User: The target is a DUF3247 family protein from Pseudoxanthomonas composti.

Target sequence: MTKVTNHTATDPASVEQLRALQLELDAEGKFEFHMRDQTVFKGTVVERPAVVLGVDGDGQEGFNGLVRVDAEDGQSRLIKLEDITRVVRLGSA

Starting nanobody, numbered sequentially: QVQLVESGGGLVQVGGSLRLSCVVSGSISGENIMGWYRQAPGKRREMVADISDRGYTDYAGSVKGRFTISRDNAKKTSYLQMNNVKPEDTGVYYCRLLSPLDYWGQGTQVTVSS

Folding the sequences together gives this model.
Amino acid sequence: MTKVTNHTATDPASVEQLRALQLELDAEGKFEFHMRDQTVFKGTVVERPAVVLGVDGDGQEGFNGLVRVDAEDGQSRLIKLEDITRVVRLGSA
Amino acid sequence: QVQLVESGGGLVQVGGSLRLSCVVSGSISGENIMGWYRQAPGKRREMVADISDRGYTDYAGSVKGRFTISRDNAKKTSYLQMNNVKPEDTGVYYCRLLSPLDYWGQGTQVTVSS
């Protein structure tokens, strides 16, 4: 099955940063999320991020990912990895 | 094969309203975010609004209180209700489906005239 390549990150440094985020979030845990818009919130990750690493129609490699977060405010959020600048692990879930 | 088709763009007077629609053809499976982005000439494409499969919304600060995103999962459609439009809202509006496969529509022009 041919997949459409995502374009979230195409340069090597951005892909490496998003890959590092994927690895940090790959285990269950509580995290503090530092977002690109400079907001900060806490939440729990209980499922590994869903990710795609592929090639777009122009031959560019890309990385895209989504992570579901049970935020402290009780809302279930689905967050684009591209919107996260960094995370701080606070503990196990 | 997944395709996104925008409609509803056009000319609107300052302070007026316009509603954009995006219909997804093909299968949508799993967790996903539908969104609206816009691009003015000479500027980067920017996020306007997102809505998750479970209905959680997020907005760019410049449109909060004026624009509302919604979705109808049965029709595989997202809507962007644009109220109290300003000249700075002029641009091409693109619908996006992220699942995490990334799909984009062709864009629809919105022009705000005084």
């Amino acid at each position: 099955m041919t997949k459409v390549t995502n374009h979230t990150a195409t340069d090597p440094a951005s892909v490496e940063q998003l890959r590092a985020l994927q690895l940090e979030l790959d285990a269950e845990g509580k995290f503090e999320f530092h977002m690109r818009d400079q907001t900060v919130f806490k939440g729990t990750v209980v499922e590994r991020p869903a990710v795609v690493l592929g090639v777009d129609g122009d031959g560019q490699e890309g990385f895209n990912g989504l992570v579901r977060v049970d935020a402290e405010d009780g809302q279930s959020r689905l967050i684009k990895l591209e919107d996260i600048t960094r995370v701080v692990r606070l503990g196990s879930a | 094969q997944v395709q996104l088709v925008e409609s509803g763009g056009g000319l609107v007077q300052v302070g007026g309203s316009l509603r954009l629609s995006c219909v997804v053809s093909g299968s949508i499976s799993g967790e996903n975010i539908m969104g609206w982005y816009r691009q003015a000439p000479g500027k980067r494409r920017e996020m306007v609004a997102d809505i998750s499969d479970r209905g959680y919304t997020d907005y760019a600060g410049s449109v909060k209180g004026r624009f509302t995103i919604s979705r109808d999962n049965a029709k595989k459609t997202s809507y962007l209700q644009m109220n109290n439009v300003k000249p700075e809202d002029t641009g091409v509006y693109y619908c996006r489906l992220l699942s995490p496969l990334d799909y984009w529509g062709q864009g629809t022009q919105v022009t705000v005239s005084s």

Expert: All structures and binding changes here are computed, not measured, and reflect how a prediction model rates each variant's interface.

User: Binder Asp102, in CDR3, grazes target residues Val4 to His7 and Asn64. Is the Asp102Glu variant a tighter or a looser binder?

Expert: Looser, by prediction. The model finds no reliable pose, so it is unclear why a slightly longer side chain with the same charge matters.

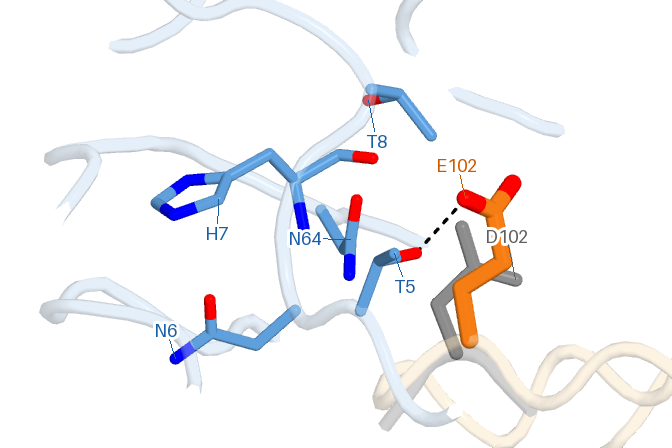
Asp102Glu near target His7, Thr8 and Asn64, with the old side chain gray, the new one orange and target residues blue. In every panel, a dashed line is a polar contact in that particular model; the text counts only contacts that most of the models share.

User: Tyr56, in CDR2, packs against target Gln75 and Arg77 and hydrogen-bonds to the latter. How does Tyr56Ala affect the favourability of binding?

Expert: It is essentially unaffected in the model. Alanine only brushes target Ser76, suggesting that the tyrosine's contacts contribute little.

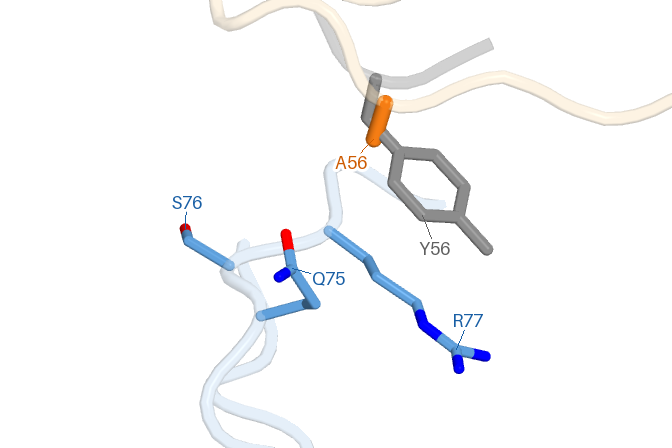
Tyr56Ala beside target Gln75, Ser76 and Arg77.

User: CDR1's Asn32 skims target Leu66 and Leu78, while CDR3's Leu101 and Tyr103 rest on target Val52 and Val4. Does Asn32Trp/Leu101Met/Tyr103Glu weaken binding?

Expert: Yes, predicted binding is much weaker. No dependable pose emerges, and the three substitutions cannot be judged separately.

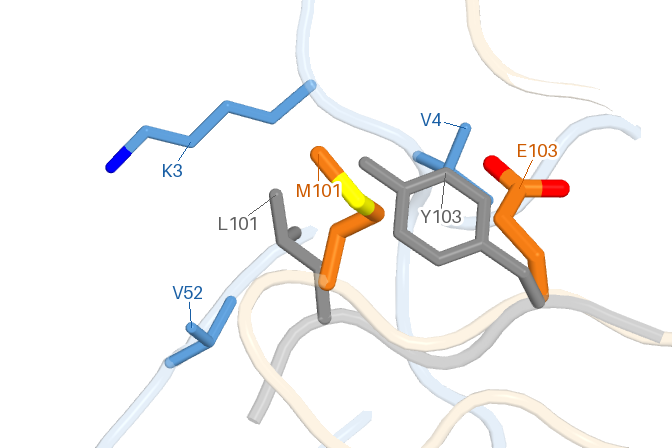
Leu101Met and Tyr103Glu near target Val4 and Val52, with the variant overlaid on the parent's pose.

User: Arg96, in CDR3, forms a salt bridge with target Glu82, close to target Lys80. Is Arg96Tyr tighter or looser?

Expert: Far looser, the model predicts, with no convincing pose. Tyrosine cannot make that salt bridge, which probably outweighs any repulsion between the arginine and Lys80.

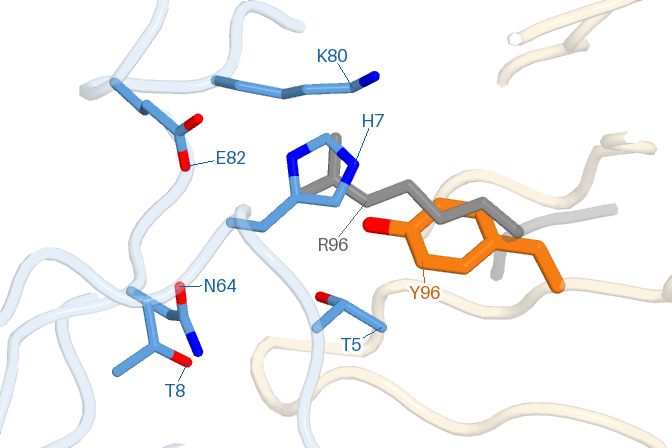
Arg96Tyr near target Asn64, Lys80 and Glu82.

User: What does Tyr56His, replacing the ring against target Gln75 and Arg77, do to binding?

Expert: Predicted binding stays about the same. Histidine hydrogen-bonds to Gln75 and packs on Arg77, so rearranging these contacts seems to matter little.

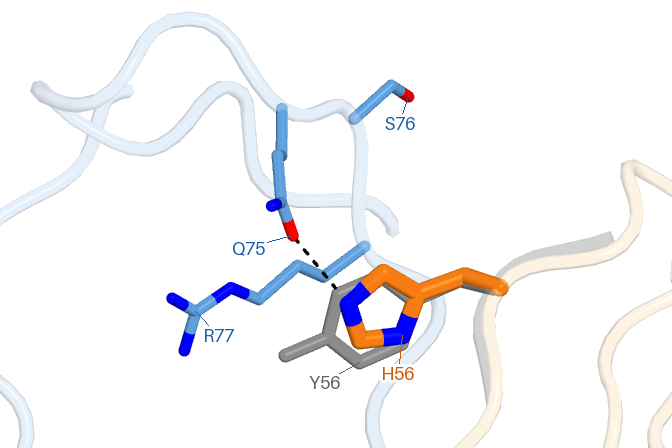
Tyr56His beside target Gln75, Ser76 and Arg77.

User: Does Tyr56Glu, putting an acid in place of that same ring, make a weaker binder?

Expert: No, a stronger one by prediction, and it becomes the parent sequence. Glu56 forms a salt bridge with target Arg68, which binder Asp53 gives up. In CDR3, Pro100 gains packing on target Gly65 and Asp102 a hydrogen bond to target Thr8. Binder Arg54 and Tyr103 lose their hold on target Ser76 and Val4. Since alanine and histidine make little difference, the negative charge is the likely advantage.

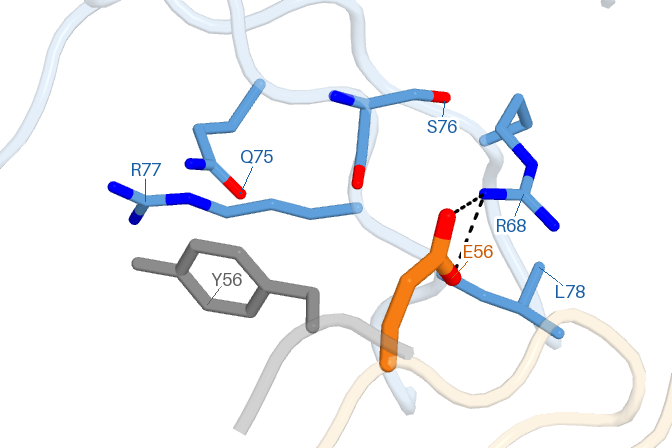
Tyr56Glu with target Arg68, Gln75 and Arg77.

User: Glu31, in CDR1, also pairs with target Arg68 and packs on target Leu78. Is Glu31Tyr tighter or looser than the new parent?

Expert: Much looser in the prediction. Tyrosine keeps the Leu78 contact and hydrogen-bonds to target Glu47, but the binder shifts and Asp102 loses target Thr8. Although binder Asp53 pairs with Arg68 again, it apparently cannot stand in for Glu31.

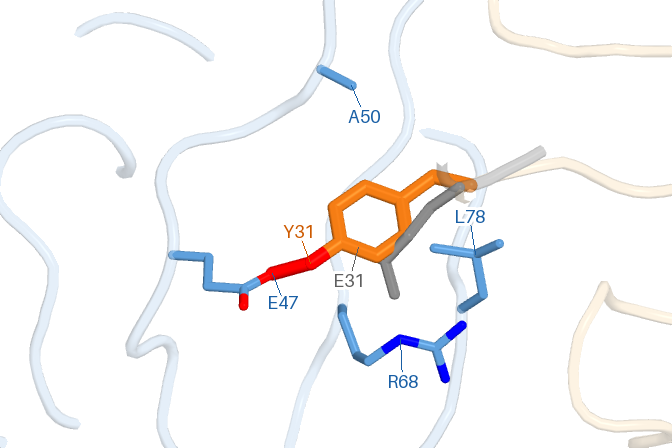
Glu31Tyr among target Glu47, Arg68 and Leu78.

User: How does Glu31Lys, reversing that charge beside target Arg68, affect binding?

Expert: Its computed favourability goes down. Lysine forms a salt bridge with target Glu47 and packs on target Ala50 and Leu78, while binder Asp53 again picks up Arg68. Together with the tyrosine result, this suggests that Arg68 is a more valuable partner for this position than Glu47.

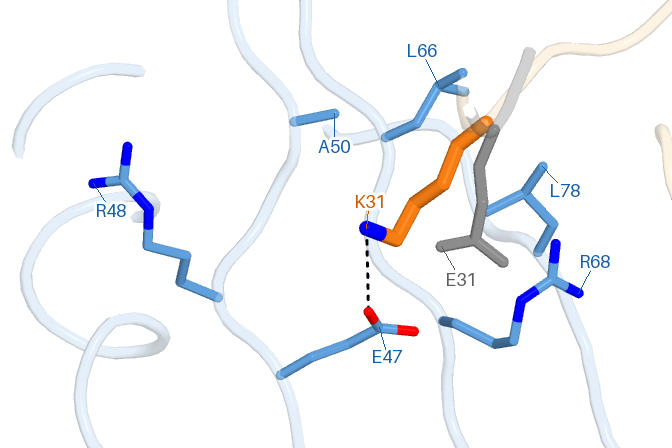
Glu31Lys among target Glu47, Ala50, Arg68 and Leu78.

User: Glu31 pairs with target Arg68, Asn32 is at the interface's margin, and Asp102 hydrogen-bonds to target Thr8 and Asn64. Does Glu31Thr/Asn32Lys/Asp102Pro weaken binding?

Expert: Yes, greatly, according to the model, which cannot place the binder with confidence. Losing Glu31 may contribute, and proline lacks aspartate's hydrogen-bonding side chain, but neither effect is isolated.

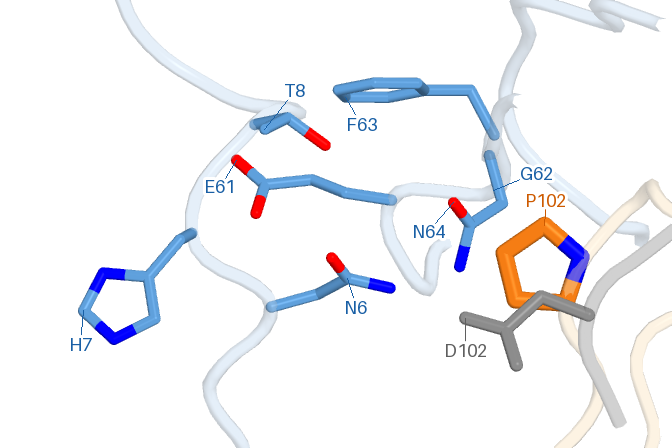
Asp102Pro near target His7, Thr8 and Asn64.

User: CDR2's Arg54 lies against target Arg68, Pro100 packs on target Val52, Gly65 and Leu66, and Asp102 bonds to target Thr8 and Asn64. Is Arg54Gln/Pro100Ser/Asp102Glu tighter or looser?

Expert: It is predicted to be far looser. The pose moves, leaving Gln54 and Ser100 only faint contact with Arg68 and Val52, while Glu102 keeps just the Thr8 bond. Packing lost in both loops may be responsible.

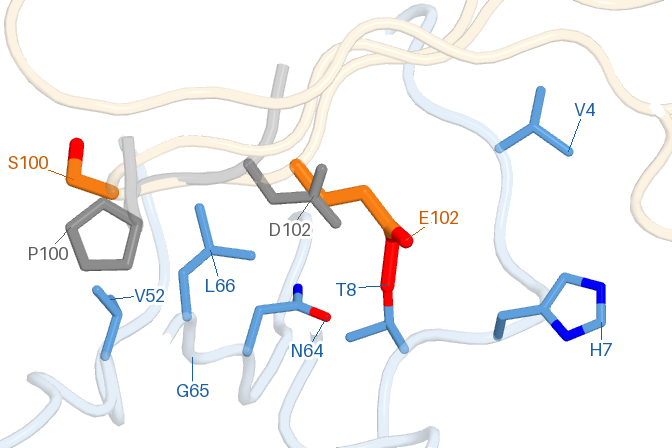
Pro100Ser and Asp102Glu near target Thr8, Val52, Asn64 and Leu66.

User: CDR2's Ser52 touches target Leu78, Glu56 pairs with target Arg68, and Leu101 sits on target Val52. How does Ser52Ile/Glu56Ser/Leu101His affect binding?

Expert: Predicted favourability drops sharply. Ile52 and His101 keep the same partners, but Ser56 makes no lasting contact, the binder shifts, and Asp102 loses target Thr8. The missing Glu56 salt bridge is plausibly part of the cost, even with binder Asp53 returning to Arg68.

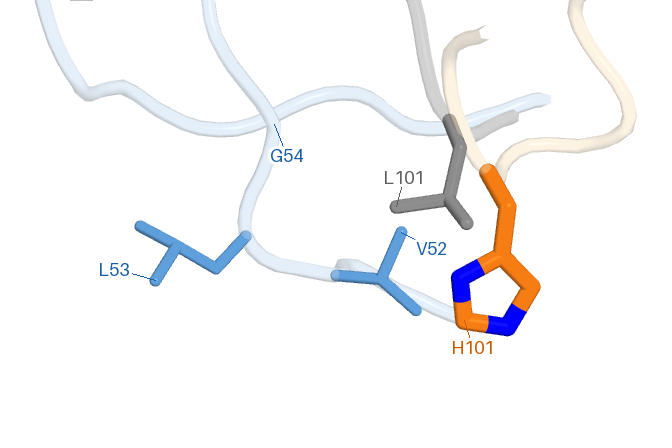
Leu101His beside target Val52, Leu53 and Gly54.

User: Asp53 now only grazes target Arg68 and Leu78, while Arg54 and Glu56 both engage Arg68. Does Asp53Tyr/Arg54Phe/Glu56Ser weaken binding?

Expert: Yes, the computed loss is large, and no trustworthy pose remains. Removing both of these CDR2 acids may leave Arg68 poorly matched, though the new rings could also interfere.

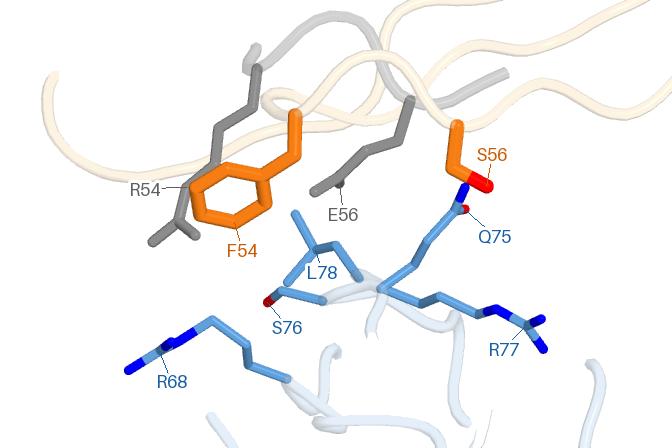
Arg54Phe and Glu56Ser near target Arg68, Ser76 and Leu78.

User: Is Arg54Gly/Glu56Ser/Pro100Asp tighter or looser? It changes two residues contacting target Arg68 and the proline on target Val52, Gly65 and Leu66.

Expert: Far looser, as modelled. The binder settles differently, with Gly54 and Ser56 making no consistent contact, Asp100 hardly reaching Val52 and Leu101 leaving it. A charge may suit that nonpolar patch poorly, but the CDR2 losses could equally explain the result.

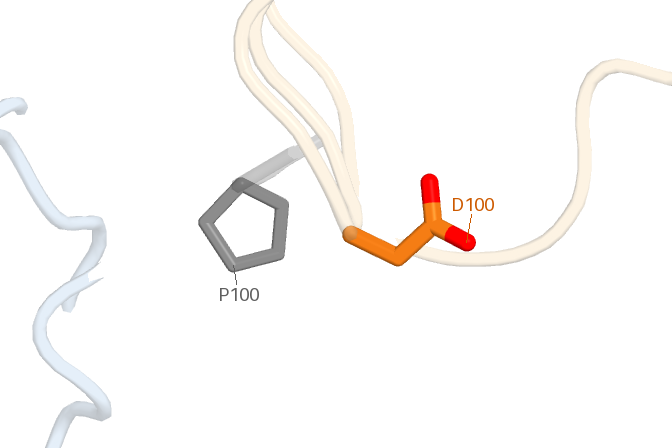
Pro100Asp, with the parent overlaid on the variant's pose and no target residue near enough to draw.

User: Tyr103 has no persistent target contact in this parent. What does Tyr103Asp do to binding?

Expert: Predicted binding is about unchanged, and the parent stays. Aspartate makes no lasting contact either, which probably explains the tolerance. Binder Arg96 gains a hydrogen bond to target Asn64, while framework Trp104 leaves target His7.

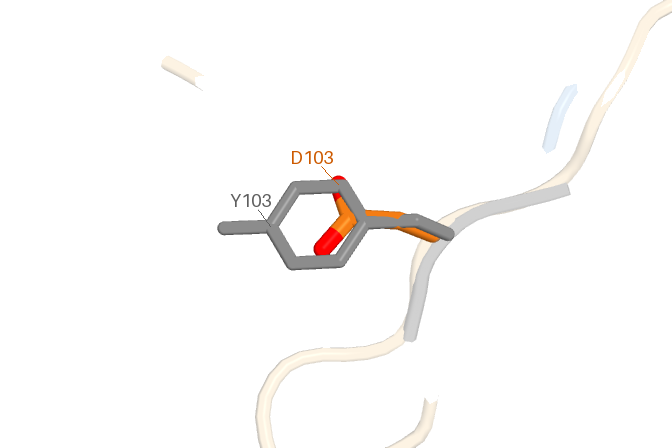
Tyr103Asp, with no target residue near enough to draw.

User: CDR1's Ile33 packs on target Leu66, Leu78 and Lys80, while Glu56 and Arg96 pair with target Arg68 and Glu82. Does Ile33Leu/Glu56Ile/Arg96Ser weaken binding?

Expert: Yes, severely in the prediction, with no credible pose. Removing two salt bridges is a likely cause, so this says little about leucine at position 33.

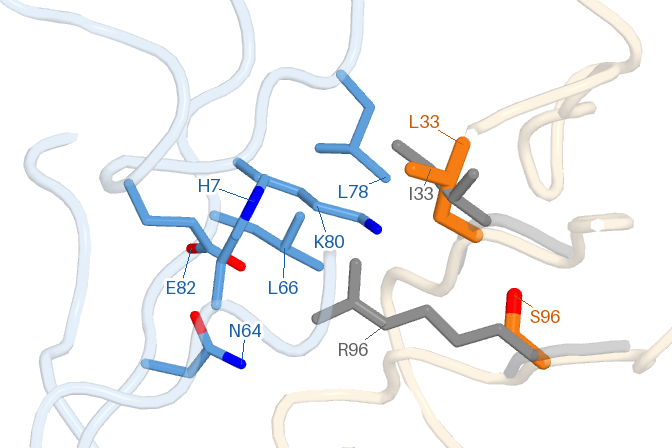
Ile33Leu and Arg96Ser near target Leu66, Leu78, Lys80 and Glu82.

User: Arg54 packs against target Arg68 despite their like charges. Is Arg54Gln alone tighter or looser?

Expert: Looser, by prediction. Glutamine hydrogen-bonds to Arg68, but binder Pro100 loses its packing on target Leu66. Arginine side chains can stack despite their charge, and that packing may be worth more here than a hydrogen bond.

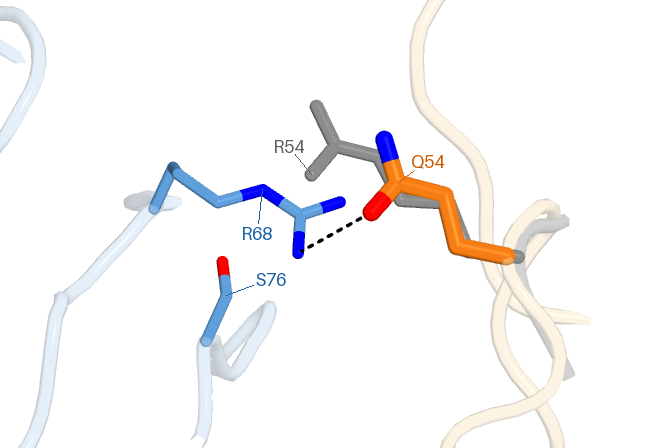
Arg54Gln beside target Arg68 and Ser76.

User: Pro100 rests on target Val52, Gly65 and Leu66, Asp102 bonds to target Thr8 and Asn64, and Tyr103 has no regular partner. How does Pro100Ser/Asp102Glu/Tyr103Asp affect binding?

Expert: Predicted favourability goes up, and this becomes the parent sequence. Ser100 and Glu102 both form backbone-to-backbone hydrogen bonds with target Leu53, and Glu102 retains the Thr8 bond. Binder Leu101 moves from target Val52 to Leu53, and Trp104 gains packing on target Thr5.

CDR3 appears to pair with the edge of a target strand, perhaps helped by serine having the backbone NH that proline lacks. Still, the credit belongs to the combination. Asp102Glu alone lowers predicted binding in the starting design, Tyr103Asp alone is neutral, and Pro100Ser/Asp102Glu fares poorly alongside Arg54Gln.

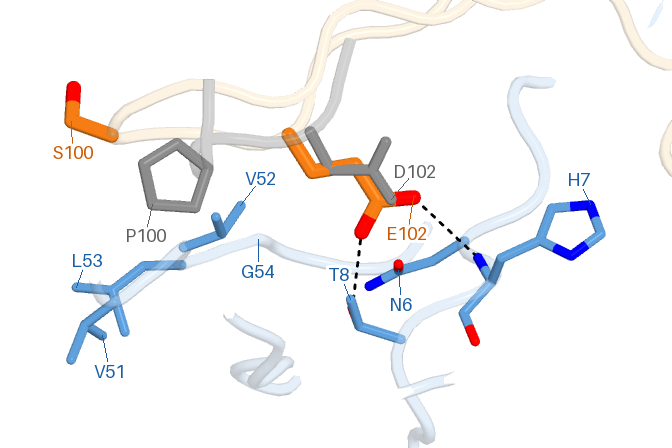
Pro100Ser and Asp102Glu beside target Thr8, Val52 and Leu53.

User: Arg54 still lies against target Arg68. Does Arg54Gln weaken binding in this parent?

Expert: Yes, predicted binding is much weaker. Glutamine again hydrogen-bonds to Arg68, and binder Glu56 gains a bond to the backbone of target Leu78. The contacts do not explain so large a drop, but both parents favor arginine.

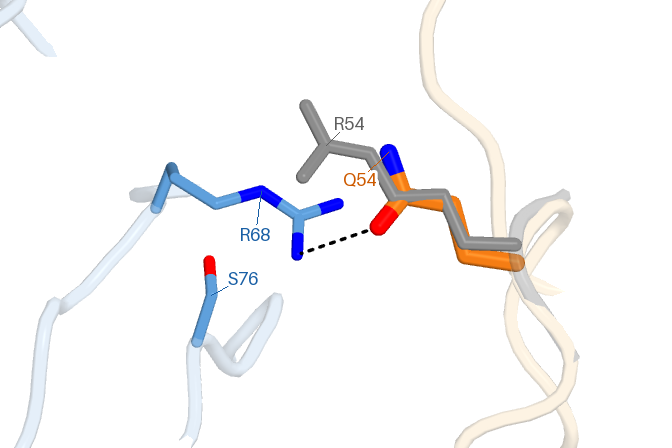
Arg54Gln in the Pro100Ser/Asp102Glu/Tyr103Asp parent, beside target Arg68 and Ser76.

User: Which design comes out best overall?

Expert: The one carrying Tyr56Glu/Pro100Ser/Asp102Glu/Tyr103Asp. It is predicted to bind far better than the start, with moderate confidence in the modelled interface.

Final sequence: QVQLVESGGGLVQVGGSLRLSCVVSGSISGENIMGWYRQAPGKRREMVADISDRGETDYAGSVKGRFTISRDNAKKTSYLQMNNVKPEDTGVYYCRLLSSLEDWGQGTQVTVSS

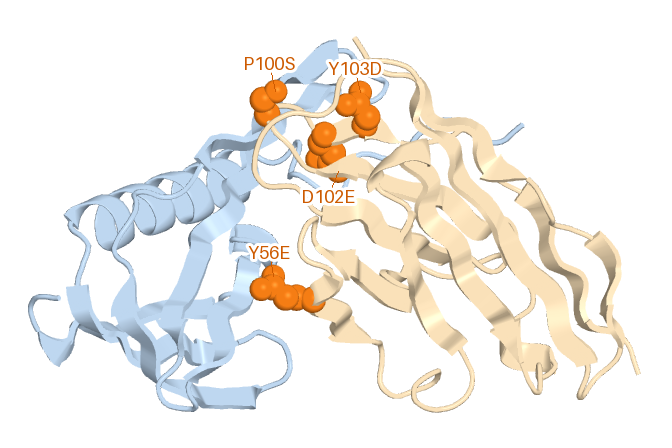
The final complex, with the target pale blue, the binder pale orange and side chains differing from the start as orange spheres.

User: What does this target want from a binder?

Expert: The predictions favor glutamates at binder positions 31 and 56 around target Arg68, with Arg54 packed against it, and Arg96 paired with target Glu82. They also favor Ser100, Glu102 and Asp103 together, in a CDR3 whose backbone bonds to target Leu53 while Leu101 packs on it.

Other modelled contacts are not tested individually. Nonpolar Ile33 and Leu98 cover target Leu66 and Lys80, Tyr37 and Asp50 give Lys80 polar partners, and Trp104 rests on target Val4 and Thr5. Rings at 56 and 103 appear dispensable.

The predictions argue against turning position 31 toward target Glu47, giving up the charge at 96, or swapping Arg54 for glutamine just to remove a like-charge pair.